# A nanobody against a Burkholderiaceae response regulator domain

A loop phenylalanine, flanked by a proline and an aspartate, marked the binding site on this target, a response regulatory domain-containing protein from Burkholderiaceae. The site also took in a nonpolar helix face and a second loop bearing a tyrosine. All structures and outcomes described here were computed, and none was measured in an experiment.

Target sequence: MPRLEKQLQDQRVMVVEDDYLVALALSSLLEEAGASVVGPISRAQEAVTLIEEGKEHIDAAILDVDLNGEKSYAVADALASRRIRFVFATGYGADAVAQPYRHYPRCQKPFDHQALFRALMAQGN

Starting nanobody: QLQLVESGGGLVQAGGSMRLSCAASRNIRYWYMGWHRQAPGKQRELVAKIAGDSPDYADSVKGRFTISRDNTKNTVYLQMNSLKVEDTAVYYCAASVLAGLWDYWGQGTQVTVSS

Predicted starting complex, target first:
């Protein structure tokens, strides 16, 4: 089995999360797994702009479904249009994600790193 | 930063009960919260943890201890019943964003169970 510190070697992973401590913890975890972090970014429009400019290579993303009280679906649409795989980070409750977006992988907070990495590595478009 | 402050410890007779509280300085709704304890000369051990509404307990305390949280008060509780002398320890509140990575710790509260 791959070890945590190498599971994401050389991957560039965008983190879109409005909670600073969560963003820091995710960034540290990803770096320990060999990834580079794009962000972290706390606002949906900043994330959309970065994705649409196309200047940064992004292999995958972790996307909080709620950013400052607003749903992050515009970010999900931008990622999907560029075929960048991503996982929604959700709170508790099966209905946290609107129907059109429920086919994307989800990882419930608080995170288990193995569950998060499995969701990130799943083939999703 | 997240700060954690425990309270509620003290002296109690064997067979008695005690409730510990852990006040967090910010929202902990989506965090792993846990209680650890360290008896003199022993290694620190996880006693109970909770994620959402899903508690988990060390075998030595199952059926006697209950972890719970009140997210409106950013507070985690440990209800300890049927206390034994072997439960004597300093009890620490801990928090983590990720499973198994207890990054934030309180200063601890002493629990002493007398026979």
């Amino acid at each position: 089995m791959p070890r945590l510190e190498k599971q994401l070697q050389d991957q560039r992973v965008m983190v879109v999360e409005d909670d600073y401590l969560v963003a820091l913890a995710l960034s540290s975890l990803l770096e320990e797994a060999g990834a580079s972090v794009v962000g972290p970014i706390s606002r949906a429009q900043e994330a959309v702009t970065l994705i649409e400019e196309g200047k940064e290579h992004i292999d995958a993303a972790i996307l909080d479904v709620d950013l400052n009280g607003e749903k992050s679906y515009a970010v999900a649409d931008a990622l999907a249009s560029r075929r960048i795989r991503f996982v929604f980070a959700t709170g508790y409750g099966a209905d946290a994600v609107a129907q059109p977006y429920r086919h994307y992988p989800r990882c419930q907070k608080p995170f288990d790193h193995q569950a998060l990495f499995r969701a990130l590595m799943a083939q999703g478009n | 930063q997240l700060q954690l402050v425990e309270s509620g410890g003290g002296l109690v007779q064997a067979g008695g009960s005690m409730r510990l509280s852990c006040a967090a300085s910010r929202n902990i709704r989506y965090w792993y919260m846990g209680w650890h304890r360290q008896a003199p000369g022993k290694q620190r051990e996880l006693v109970a943890k909770i994620a959402g509404d899903s508690p988990d307990y060390a075998d030595s305390v199952k059926g006697r201890f209950t972890i719970s949280r009140d997210n409106t008060k950013n507070t985690v509780y440990l209800q300890m019943n049927s206390l034994k002398v072997e439960d004597t320890a300093v009890y620490y509140c801990a928090a983590s964003v990720l499973a198994g990575l207890w990054d934030y710790w309180g200063q601890g509260t002493q629990v002493t169970v007398s026979s």

In the starting model, that phenylalanine, target F111, formed backbone-to-backbone hydrogen bonds with V97 and A99 of the binder's CDR3. CDR1 reached target L21, G91, Y92 and the stretch from K109 to F111, while CDR2 met target Y92 and P110. Each step made one or more replacements in the binder and was compared with the reference, meaning the best design up to that point.

## Step 1: Y30→H + Y32→T + G52→A

Y30→H + Y32→T + G52→A came out behind the starting design in the prediction. Binder Y30 had rested against target G91, Y92 and K109, binder Y32 had hydrogen-bonded to the backbone of target P110 and F111, and the backbone of binder G52 had bonded to target Y92. The variant could not be placed reliably, so its contacts were unknown and no single replacement could be blamed.

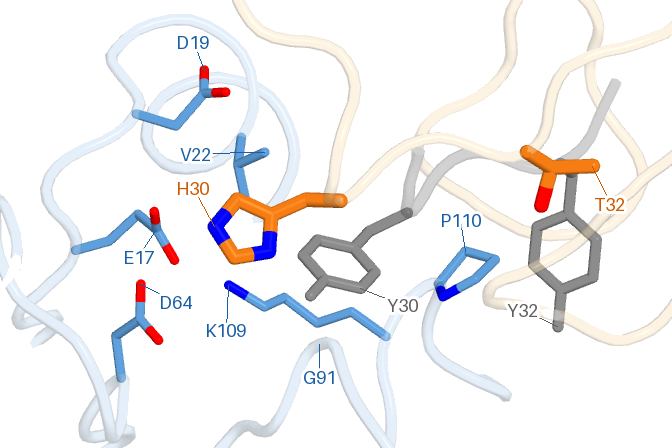
Binder Y30→H and Y32→T, with old side chains in gray, new ones in orange and target residues, including G91, K109 and P110, in blue. Only one of the repeated predictions is pictured each time, with dashes for its possible hydrogen bonds; the description keeps to bonds found in a majority of the models.

## Step 2: Y30→F + A51→I + V97→Y

The combination Y30→F + A51→I + V97→Y was predicted to bind worse. In the reference, binder A51 touched target P110, and binder V97 sat against V22 and A25 of the target helix. Larger side chains may have crowded these spots, but the variant's position was uncertain and binder Y30 had lost its hydroxyl at the same time.

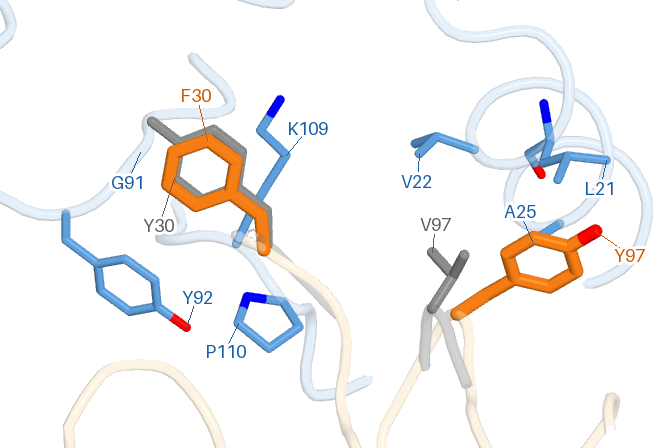
Binder V97→Y and Y30→F laid onto the earlier design's pose, near target V22, A25, Y92 and K109.

## Step 3: I28→V + A51→E + G100→P

With I28→V + A51→E + G100→P, the design scored below the reference and had no dependable binding geometry. Binder I28 and G100 had made no lasting contact with the target. That cast suspicion on the glutamate beside target P110, although a proline could also have distorted CDR3.

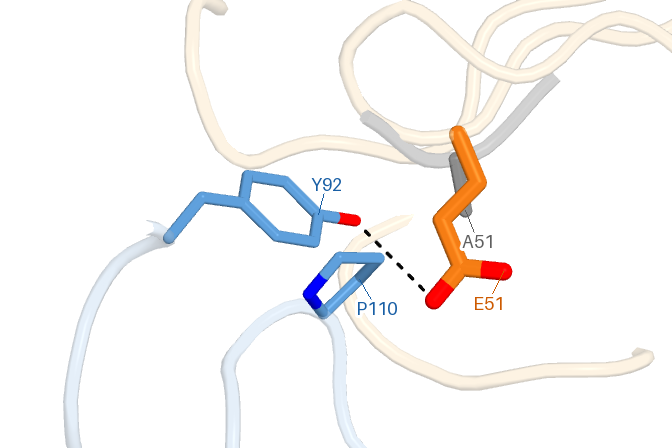
Binder A51→E beside target Y92 and P110.

## Step 4: R26→G + Y30→F + Y32→T

Together, R26→G + Y30→F + Y32→T were predicted to destabilize the complex. These CDR1 replacements removed the arginine that had leaned on target L21, the hydroxyl of binder Y30, and the ring that had lain against target P110 and F111. No trustworthy structure emerged to show which loss mattered.

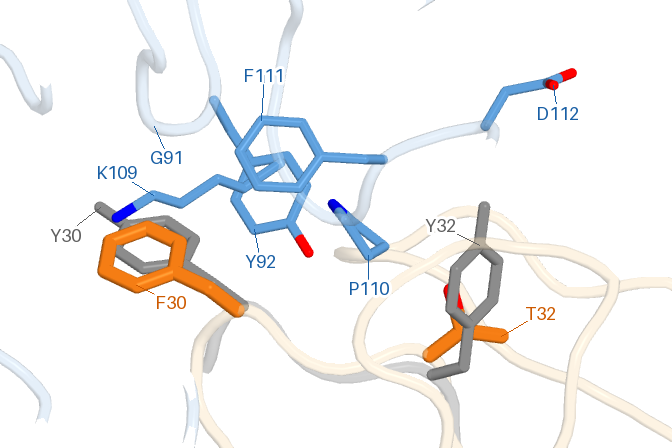
Binder Y30→F and Y32→T with target G91, Y92 and K109 through D112.

## Step 5: Y30→H + Y32→D + A51→E

The prediction put Y30→H + Y32→D + A51→E behind the reference, without settling on how the variant docked. Binder Y32 and A51 had both touched target P110. Carboxylates are costly to strip of water and would plausibly make poor neighbors for that nonpolar ring, though this step isolated neither.

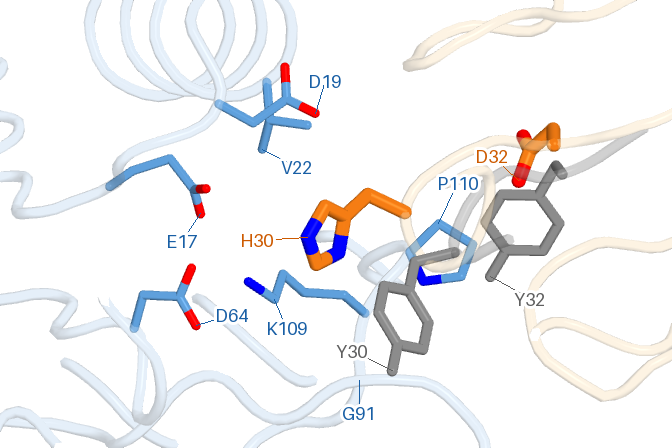
Binder Y30→H and Y32→D among target residues including D19, G91, K109 and P110.

## Step 6: Y32→F

On its own, Y32→F was predicted to be harmful, and the binder's placement became uncertain. Phenylalanine kept the ring that had contacted target P110 and F111 but lacked the hydroxyl that had bonded to their backbone. The likely lesson was that the ring alone could not do the tyrosine's job.

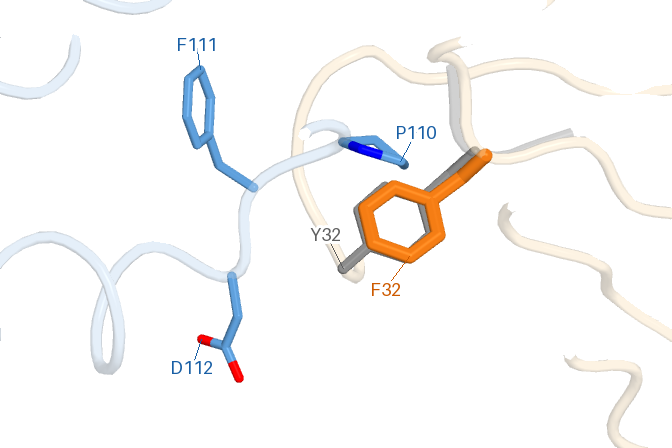
Binder Y32→F next to target P110, F111 and D112.

## Step 7: W102→G

W102→G was predicted to be harmless, scoring about level with the reference, and was not carried forward. Neither residue at this CDR3 position touched the target consistently. Elsewhere, binder Y32 lost its hydrogen bond and packing with target F111, and binder V97 lost its backbone bond to the same residue. The contacts did not explain why those losses left the outcome unchanged.

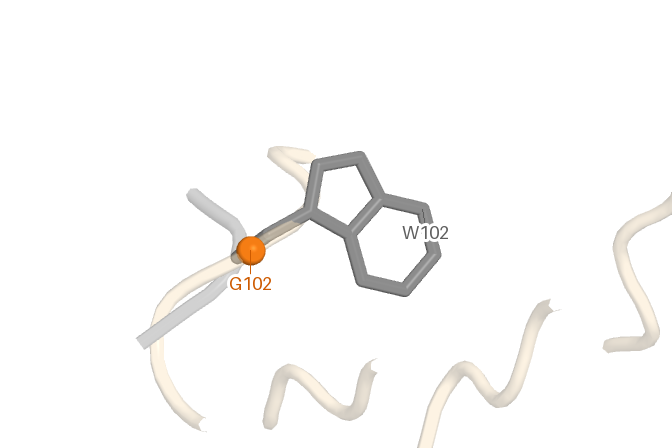
Binder W102→G, with no target residue close enough to be drawn.

## Step 8: R26→T + Y30→L + G52→K

The variant carrying R26→T + Y30→L + G52→K scored below the reference. All three original residues had touched the target, at L21, at the G91, Y92 and K109 patch, and at Y92 respectively, but their successors could not be located with confidence. Lysine may have disturbed a backbone shape that glycine allowed, though the three effects were inseparable.

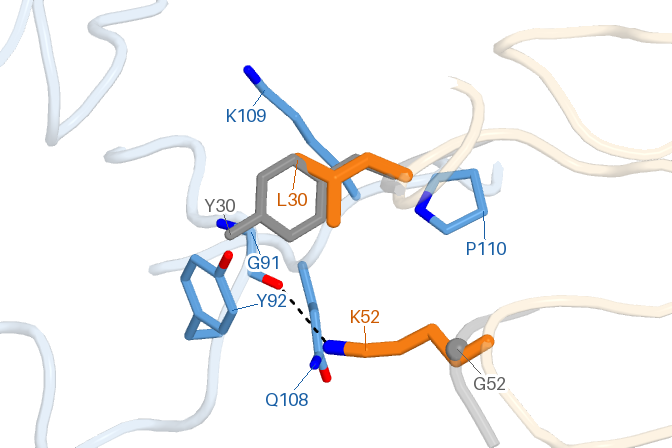
Binder Y30→L and G52→K near target G91, Y92, Q108, K109 and P110.

## Step 9: Y32→L

Y32→L was predicted to bind worse and yielded no reliable model of the complex. Leucine offered nonpolar bulk to target P110 and F111, but its side chain could not hydrogen-bond to their backbone. This agreed with the inference from step 6.

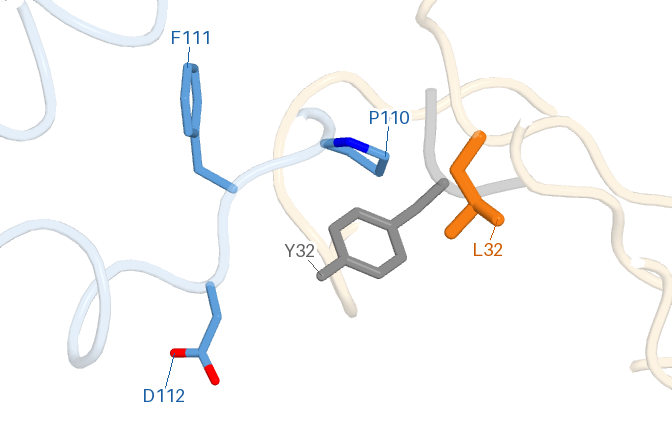
Binder Y32→L alongside target P110, F111 and D112.

## Step 10: A51→E

Taken alone, A51→E came out behind in the prediction, with no clear docking arrangement. The alanine's methyl group had fitted against target P110, where glutamate was probably too long, too polar or both. This replacement could therefore have contributed to the outcomes of steps 3 and 5. The starting design remained the reference.

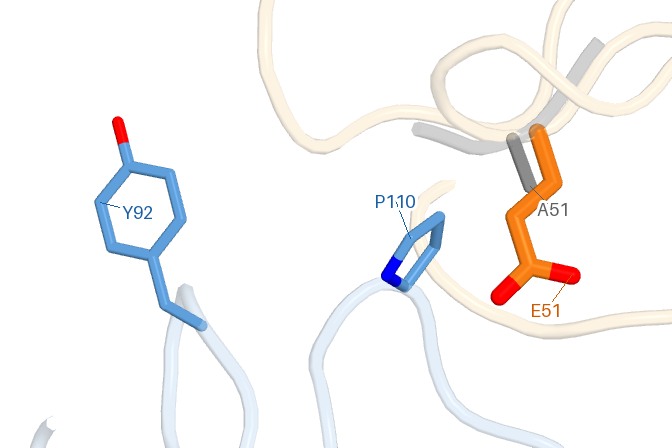
Binder A51→E with target Y92 and P110.

## Step 11: L98→F

L98→F scored far above the starting design and became the reference. The leucine had touched target L29 and F111. Phenylalanine kept both contacts and also reached target A25, L26 and H113. Its broad, flat ring appeared to fill the largely nonpolar hollow between the helix and the F111 loop more completely, burying surface that leucine had left uncovered.

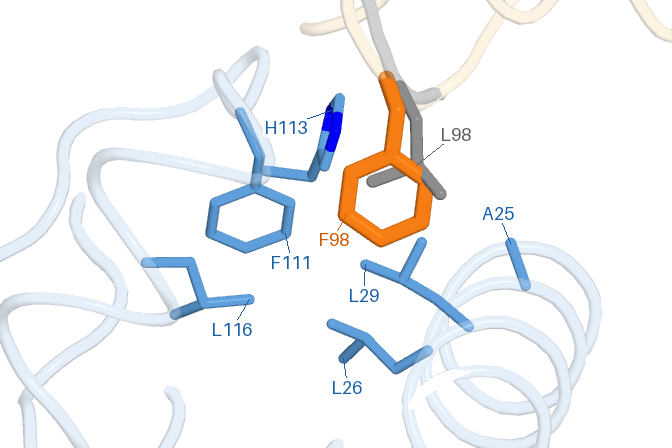
Binder L98→F amid target A25, L26, L29, F111, H113 and L116.

## Step 12: Y32→V

Y32→V was predicted to bind far worse than the new reference, and its orientation on the target was unresolved. Short, branched valine had neither the ring that had met target P110 and F111 nor the hydroxyl that had bonded to their backbone. Binder F98 evidently could not make up for that loss.

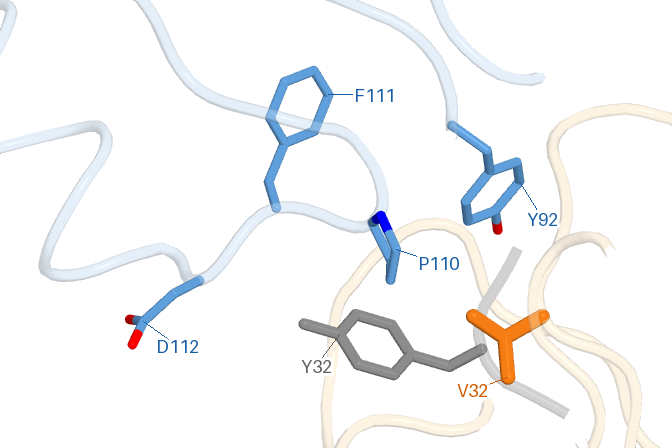
Binder Y32→V near target Y92, P110, F111 and D112.

## Step 13: F98→Y

F98→Y was predicted to destabilize the complex severely. The phenylalanine had been surrounded by target A25, L26, L29, F111 and H113, whereas the tyrosine variant gave no credible placement. The added hydroxyl presumably found too little room or no hydrogen-bonding partner. The group that seemed necessary at binder position 32, facing polar backbone, thus seemed a liability among these mostly nonpolar side chains.

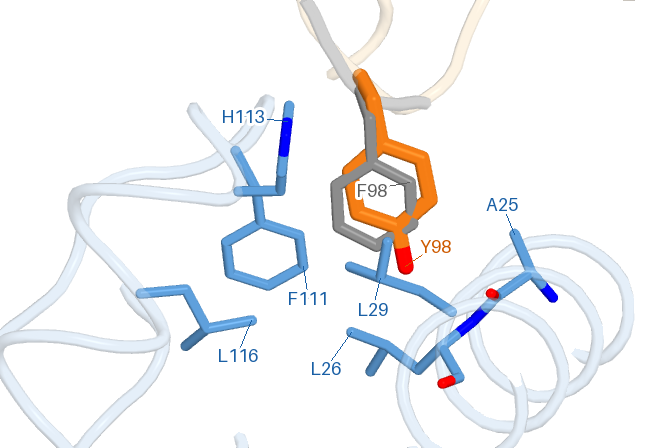
Binder F98→Y with target A25, L26, L29, F111, H113 and L116.

## Step 14: R26→Q + Y30→D + L101→G

The combination R26→Q + Y30→D + L101→G came out ahead in the prediction, and all three joined F98 in the reference. In the preceding reference, binder R26 had formed a salt bridge with target D19 and touched target L21, whereas glutamine made only a hydrogen bond to D19. Binder D30 gave up the tyrosine's packing against target G91 and Y92, but stayed against target K109 and formed a salt bridge with it. Binder position 101 had no persistent contact before or after.

Pairing a carboxylate with the lysine was a plausible source of the gain, but this step could not credit any one replacement.

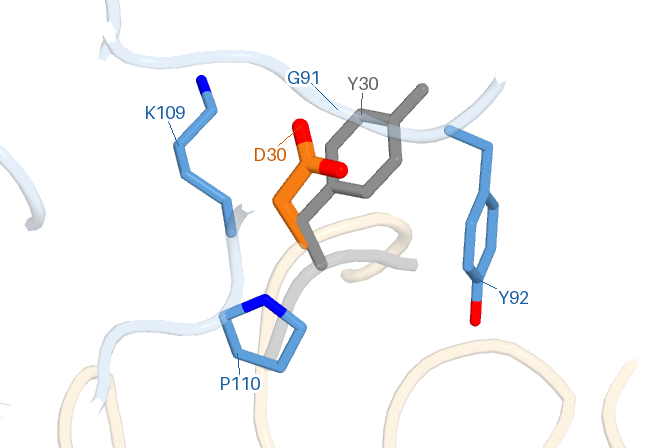
Binder Y30→D beside target G91, Y92, K109 and P110.

## Step 15: D30→Q

D30→Q scored below the reference, so the aspartate stayed. Glutamine still touched target K109, and it added a contact with target G91 and a hydrogen bond to the backbone of target Y92, but the salt bridge disappeared. This suggested that charge pairing was worth more here than the added neutral contacts.

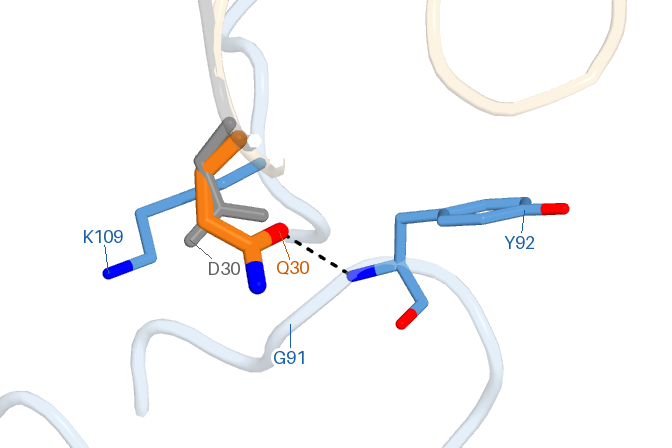
Binder D30→Q near target G91, Y92 and K109.

## Step 16: I28→V

I28→V was predicted to be helpful and was kept. Neither side chain made steady contact with the target, so the contacts did not explain the gain, although a smaller residue may have let CDR1 settle differently. The same replacement had been part of step 3, where its companions probably masked any benefit.

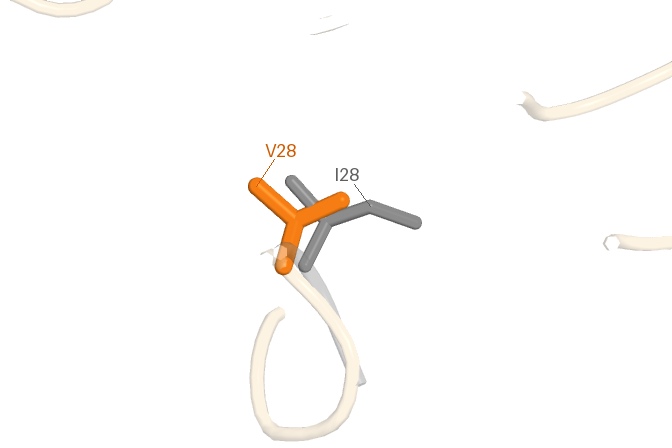
Binder I28→V, with no target residue near enough to appear.

## The final design

The best design came from step 16 and carried R26→Q + I28→V + Y30→D + L98→F + L101→G. It was predicted to bind far better than the start, and its interface was modelled with confidence.

Final nanobody: QLQLVESGGGLVQAGGSMRLSCAASQNVRDWYMGWHRQAPGKQRELVAKIAGDSPDYADSVKGRFTISRDNTKNTVYLQMNSLKVEDTAVYYCAASVFAGGWDYWGQGTQVTVSS

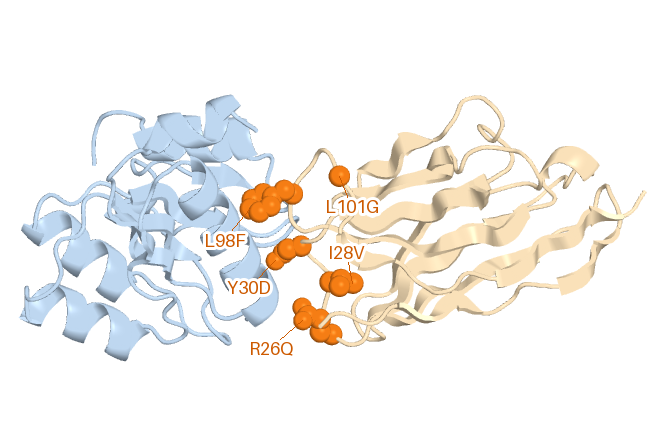
The whole final complex, with the target in pale blue, the binder in pale orange and side chains that differ from the start as orange spheres.

## What this target wanted from a binder

The predictions favored two different aromatic residues around target F111. At binder position 98, phenylalanine suited the hollow lined by target A25, L26, L29 and F111 far better than leucine or tyrosine. At binder position 32 they favored tyrosine, whose ring lay against target P110 and F111 while its hydroxyl bonded to their backbone. Binder V97 and A99 held F111 through backbone hydrogen bonds, though neither side chain was tested alone.

Around that core, the predictions favored aspartate at binder position 30, paired with target K109, a small alanine at 51 against target P110, and valine over isoleucine at 28. In the final model, binder Q26 bonded to target D19, binder W31 covered target L21 and V22, and binder R29 and D30 bonded to the backbone of target Y92, a residue that binder D53 also touched. The separate worth of those contacts was not established.

The predictions argued against replacing binder Y32, adding a hydroxyl at position 98, placing glutamate at 51, or trading the negative charge at 30 for a neutral amide.